# Designing a minibinder against human oxidized purine nucleoside triphosphate hydrolase

The target is human oxidized purine nucleoside triphosphate hydrolase: MGASRLYTLVLVLQPQRVLLGMKKRGFGAGRWNGFGGKVQEGETIEDGARRELQEESGLTVDALHKVGQIVFEFVGEPELMDVHVFCTDSIQGTPVESDEMRPCWFQLDQIPFKDMWPDDSYWFPLLLQKKKFHGYFKFQGQDTILDYTLREVDTV

The starting minibinder is: LSLLIIIRTLPYMINDIIERVKYARAAGDEDAGFKIRMLKAPIREHLKMLENAVEELAREEGEGSDNYKDALAAFKDVARKANVVLNQ

The predicted pose of the binder on its target:
């Protein structure tokens, strides 16, 4: 039974496009992703999501909607990643590049899955259909999914 | 999101995963069989989602609509390609 760490992931999803960031350094560098990171002491998960979106893209958000929860296990790492996934279409500001992320809009039929984490192509169809989900993915390194579960839920 | 966007997006996702299967087969690593099994499951799931979306489009617009005919053709094409890799 492993301990877990709370993370956030925000997808800025509008009717025809999604905002992704190219991770410039660190874990996952070279891949497009949503915006997020570790939840800090003394903040709520949602507050962490807002903070990370601002830090990584310069954007502020009115409403965040819970859309999913994904637990990641990386073989050889004792701590699980408990990722809380949020969606929004109500942002303020223009995306700006940060030290960590280079934001870019993608049309929904041109999402760059080849240059994203491999689990994204498993659950993005649920996200795009406005369905809520729970997921679990077990990774060997950064490229290989060893096992997974994924199910639709009524309440995240 | 509209059914048409989902119907255009899912074949792209399925083809991406198909290419990952082909790559894993060609590489021939010791764990290739395992990698391929893990990739087949999302192919099956996405084909089901696509089939359901195409069926819903038929209900909304009718089987005579150009949108439905194009969607059905796209589904049949990607399903054929997927079936090749699923049965290897």
């Amino acid at each position: 039974m492993g301990a877990s760490r709370l993370y956030t992931l925000v997808l800025v999803l509008q009717p025809q496009r999604v905002l992704l960031g190219m991770k410039k350094r660190g874990f996952g560098a070279g891949r497009w992703n949503g915006f997020g990171g570790k939840v800090q002491e003394g903040e709520t998960i949602e507050d962490g999501a807002r903070r990370e979106l601002q830090e990584e893209s310069g954007l502020t958000v009115d409403a965040l909607h819970k859309v999913g929860q994904i637990v990641f296990e990386f073989v050889g790492e004792p701590e699980l990643m408990d990722v809380h996934v949020f969606c929004t279409d109500s942002i303020q500001g223009t995306p700006v590049e940060s030290d960590e992320m280079r934001p870019c809009w993608f049309q929904l039929d041109q999402i760059p899955f080849k240059d994203m984490w491999p689990d994204d192509s498993y659950w993005f169809p649920l996200l795009l259909q406005k369905k809520k989900f729970h997921g679990y993915f077990k990774f060997q390194g950064q490229d290989t999914i060893l096992d997974y579960t994924l199910r639709e839920v009524d309440t995240v | 999101l509209s059914l048409l966007i989902i119907i255009r997006t899912l074949p792209y996702m399925i083809n991406d995963i198909i290419e990952r299967v082909k790559y894993a087969r060609a590489a021939g690593d010791e764990d290739a069989g395992f990698k391929i099994r893990m990739l087949k499951a999302p192919i099956r799931e996405h084909l089901k989602m696509l089939e359901n979306a195409v069926e819903e489009l038929a209900r909304e617009e009718g089987e005579g609509s150009d949108n439905y005919k194009d969607a059905l053709a796209a589904f049949k094409d990607v399903a054929r390609k997927a079936n090749v890799v699923l049965n290897q």

Every structure and outcome here comes from a computational prediction, and none has been measured.

## D to E at position 66

What consequence does D to E at binder position 66 have for binding? None is predicted. Neither acid keeps hold of the target from this site on helix 3, so the extra methylene presumably has nothing to reach. Contacts come and go elsewhere without net benefit, and the starting design remains the template, the best design so far, on which the next is built.

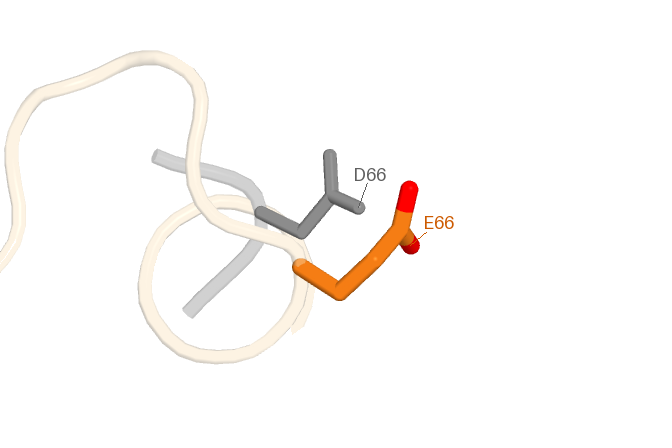
D to E at position 66, with the old side chain gray and the new one orange; target residues, blue in other close-ups, are too distant to appear. Dashes in these pictures mark polar contacts in a single prediction; the description keeps to bonds found in a majority of the models.

## A to I at position 41

What happens to binding with A to I at position 41? It likely stays put. The alanine, on helix 2, rests against target Y148, and isoleucine meets the same ring. More hydrocarbon against the same partner seems to add little, so the template keeps A41.

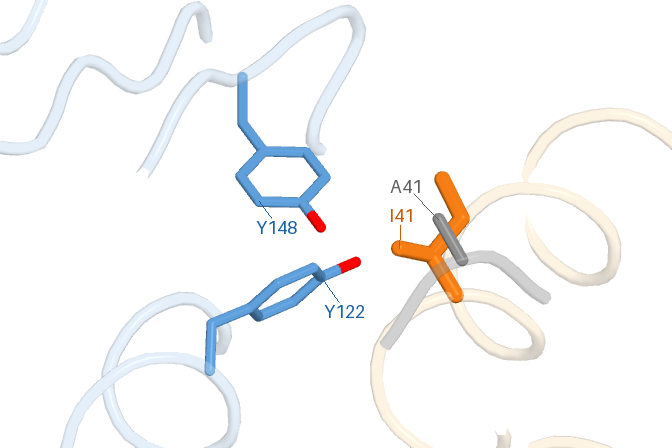
A to I at position 41, with target Y122 and Y148.

## A to Y at position 41

Would A to Y at position 41 make a stronger or a weaker candidate? Neither; it seems equivalent in the prediction. Even a large aromatic side chain finds only target Y148. Binder D16 gains hydrogen bonds to target K114 and S121, while binder M49 leaves target L126. Bulk alone appears to buy nothing here, and A41 stays.

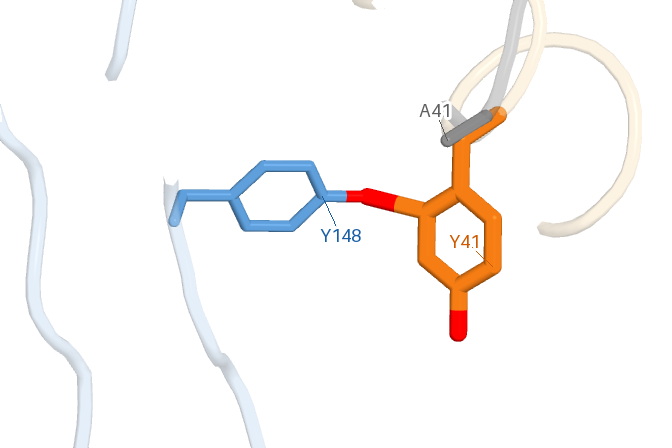
A to Y at position 41, beside target Y148.

## F to V at position 34

Would the design with F to V at position 34 bind more weakly than the template, or more strongly? Far more strongly, the prediction says. Both residues lean from helix 2 onto L146, on a target strand, but with valine, binder M38 also reaches target D147. Perhaps the ring is too bulky, whereas compact valine keeps the nonpolar contact and lets the helix settle. This design becomes the template.

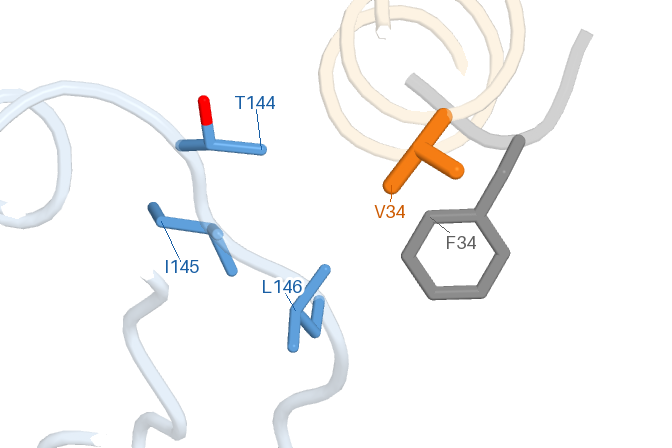
F to V at position 34, with target T144, I145 and L146.

## M to L at position 49

What does M to L at position 49 do to binding? Predicted binding becomes weaker. Methionine on helix 2 touches the nonpolar target L126, whereas leucine lies against polar Q129. Helix 1 contacts shift too, and binder R20 loses its hydrogen bond to target S121. The longer, flexible methionine may reach a greasy spot that branched leucine misses. M49 is retained.

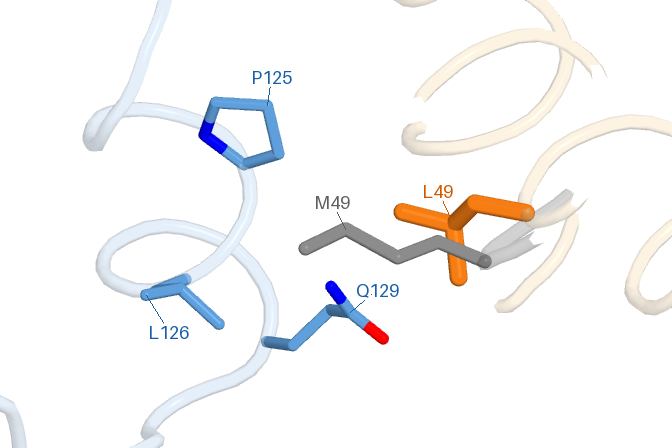
M to L at position 49, with target P125, L126 and Q129.

## I to T at position 5

What happens to binding with I to T at position 5? It is predicted to go up. Both residues, on helix 1, only graze target P15, Q16 and L108, so their own contacts do not explain the gain. Further along, binder Y12 and D16 pick up target F113, and target L128 trades binder I6 for M13. A smaller side chain may let the helix seat differently. T5 joins the template.

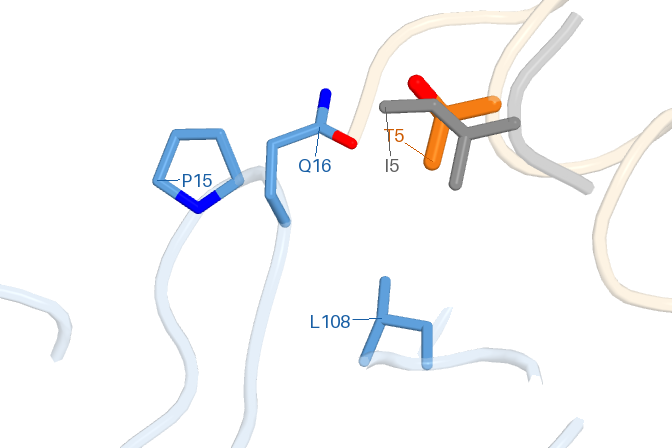
I to T at position 5, with target P15, Q16 and L108.

## M to F at position 13 and M to Q at position 49

Would M to F at position 13, together with M to Q at position 49, make a stronger or a weaker candidate? Neither, as modelled. On helix 1, phenylalanine keeps methionine's partners, target F113, P125 and L128, and adds I111 and F124. Glutamine exchanges the contact with target L126 for a hydrogen bond to Q129, and binder D31 no longer rests on target T144. The substitutions could be neutral or could cancel, and neither is kept.

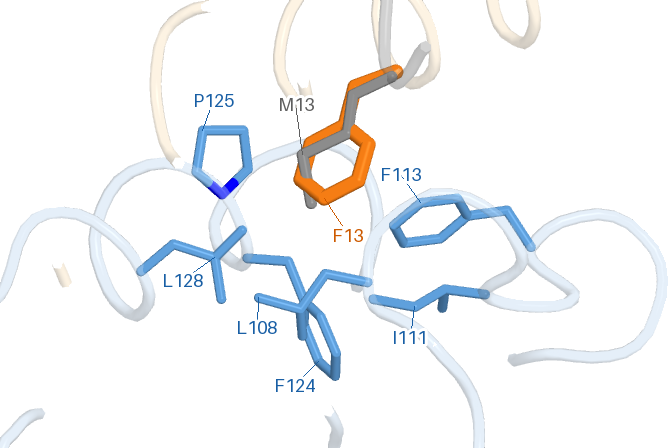
M to F at position 13, among target L108, I111, F113, F124, P125 and L128.

## M to I at position 13 and D to L at position 31

Would M to I at position 13, with D to L at position 31, give weaker or stronger binding than the template? Much stronger binding is expected. Isoleucine stays on target F113 and P125 and swaps L128 for S121. On helix 2, leucine gives up aspartate's hydrogen bond to target T144 but still lies against that residue. Elsewhere, binder L1 and I6 reach target L13 and L128 respectively, and binder T5 hydrogen bonds to target Q16.

A less flexible side chain in the nonpolar patch may help, as may removing a charge from the interface, but the credit cannot be divided. Both substitutions enter the template.

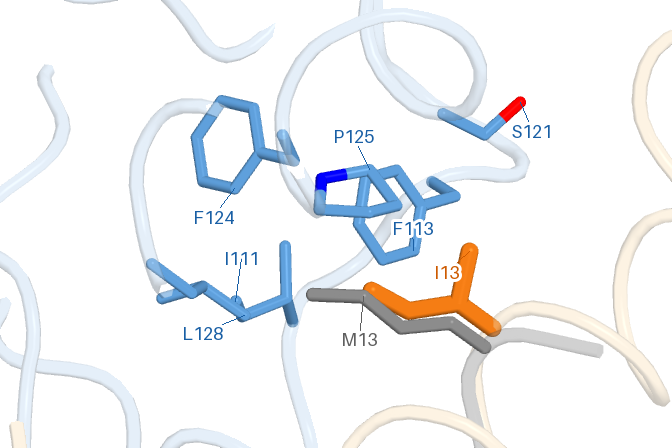
M to I at position 13, among target I111, F113, S121, F124, P125 and L128.

## D to V at position 16 and P to Y at position 42

What consequence follows from D to V at position 16 plus P to Y at position 42? Predicted binding becomes far weaker. In the template, D16 on helix 1 touches target F113 and forms a salt bridge with K114, while P42 on helix 2 nestles against target Y122 and Y148. The new design cannot be placed reliably on the target, so its contacts are unknown. Valine cannot pair with a charge, and tyrosine may crowd the target's rings; either or both could be responsible. The template stands.

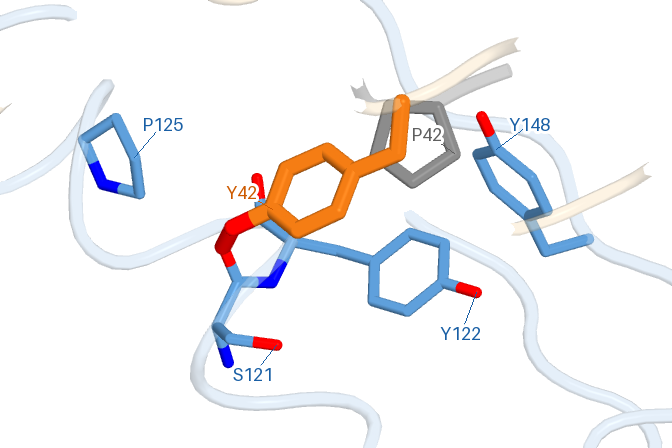
P to Y at position 42, with target S121, Y122, P125 and Y148.

## A to R at position 41

What happens to binding with A to R at position 41? It goes up slightly in the prediction. Arginine keeps alanine's contact with target Y148, hydrogen bonds to that residue's backbone and forms a salt bridge with target D147. Meanwhile, binder R20 loses a hydrogen bond to the backbone of target P118. Since isoleucine and tyrosine make no difference on an earlier template, the small gain plausibly reflects polar pairing more than size. R41 is carried forward.

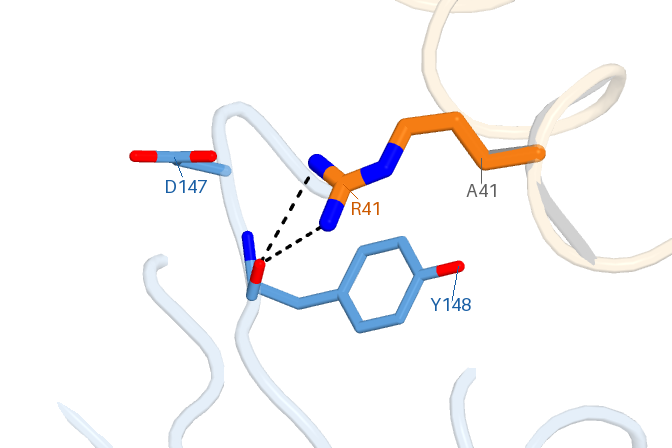
A to R at position 41, with target D147 and Y148.

## T to V at position 5

Is the design with T to V at position 5 a stronger or a weaker candidate? It is computed to be equivalent. Threonine skims target P15 and L108, and valine brushes these and Q16, which gains a hydrogen bond from binder R8. The two side chains are similar in shape, suggesting that threonine's advantage over isoleucine owes more to size than to its hydroxyl. T5 stays.

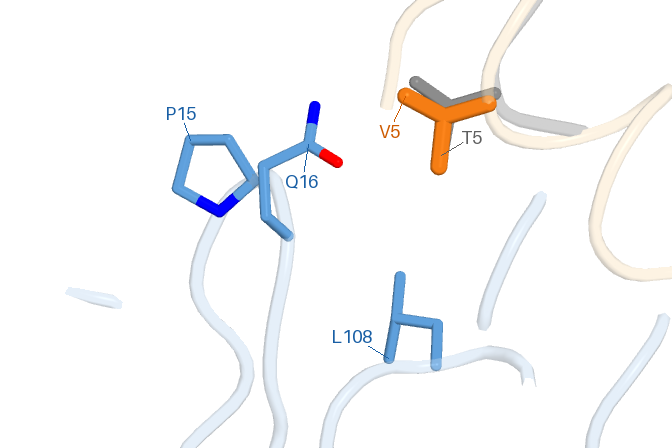
T to V at position 5, with target P15, Q16 and L108.

## Y to E at position 23

Would the design with Y to E at position 23 bind more weakly than the template, or more strongly? Probably neither; the predictions are roughly equal. This helix 1 site has no lasting target partner with either residue, which may be why it tolerates such different chemistry. Binder Y12 lets go of target Q110 and I111 and hydrogen bonds to D109. The template keeps Y23.

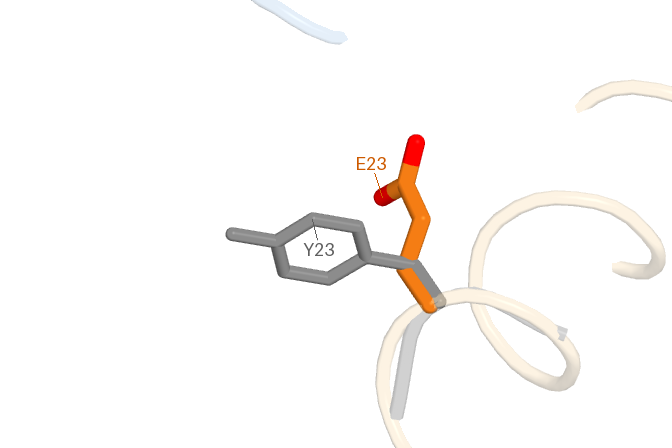
Y to E at position 23, with no target residue near enough to be drawn.

## P to A at position 42

How does P to A at position 42 affect binding? Modelled binding is essentially unchanged. Proline sits against target Y122 and Y148; alanine still touches Y122 and engages Y148 through a backbone hydrogen bond. Binder E45 also hydrogen bonds to target Y148, while binder M38 loses its bond to target Y122. Proline's ring thus seems dispensable when its replacement is small, though the template retains it.

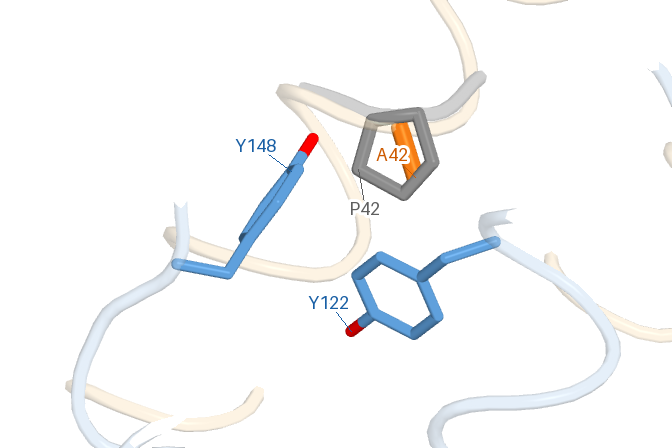
P to A at position 42, with target Y122 and Y148.

## M to V at position 38

What becomes of binding with M to V at position 38? It is expected to stay put. Methionine stretches from helix 2 along target I145 to Y148 and makes a backbone hydrogen bond to Y122. The shorter valine keeps only I145 and Y148. Binder L31 also leaves target T144, while binder R20 meets target P118. The contacts do not explain why these losses cost so little. M38 remains.

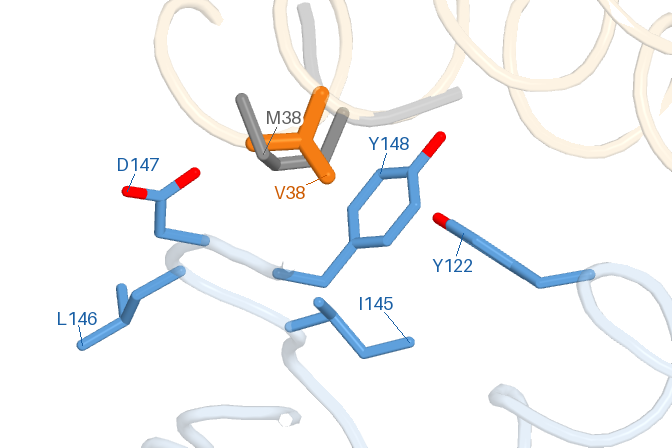
M to V at position 38, with target Y122, I145, L146, D147 and Y148.

## T to L at position 9

Would T to L at position 9 make a stronger or a weaker candidate? Neither, it seems from the prediction. Threonine on helix 1 already meets target L108 and L128, and leucine adds D109. Among other gains, binder R8 forms a salt bridge with that aspartate. Perhaps threonine covers the nonpolar surface well enough, and the substitution is not adopted.

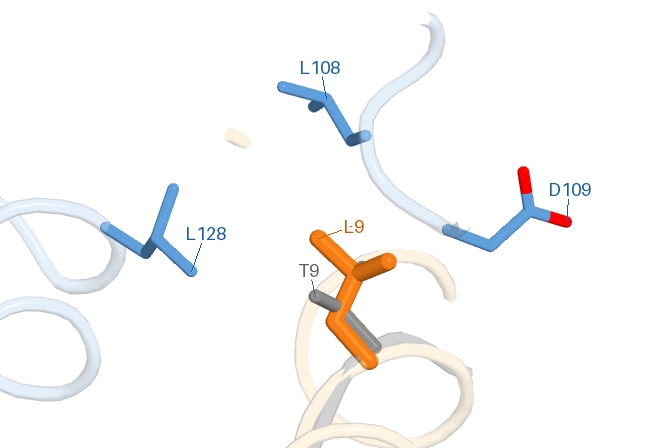
T to L at position 9, with target L108, D109 and L128.

## What the target wants

The best design combines I to T at position 5, M to I at position 13, D to L at position 31, F to V at position 34 and A to R at position 41. It is predicted to bind far better than the start, and its sequence is: LSLLTIIRTLPYIINDIIERVKYARAAGDELAGVKIRMLKRPIREHLKMLENAVEELAREEGEGSDNYKDALAAFKDVARKANVVLNQ

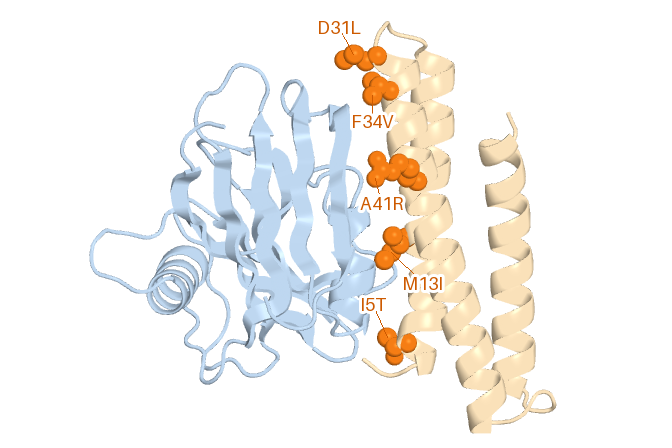
The final complex, with the target pale blue, the binder pale orange and the side chains that differ from the start as orange spheres.

The predictions favor two helices that lay modestly sized nonpolar side chains on the target. On helix 1, I13 sits against target F113, S121 and P125, supported by binder T9, L10, Y12 and D16, while position 5 prefers threonine or valine to isoleucine.

On helix 2, they favor compact V34 against target L146 and, in company with binder I13, nonpolar L31 against target T144. Position 38 accepts methionine or valine, and position 42 proline or alanine. Arginine at position 41 adds a little, apparently by pairing with target D147. Binder H46, never varied, engages target S121, Y122 and P125, and flexible M49 reaches target L126.

The predictions argue against phenylalanine at position 34, leucine at position 49, and the pairing of valine at position 16 with tyrosine at position 42. They also caution against bulk for its own sake, since a side chain that touches more of this target need not improve predicted binding.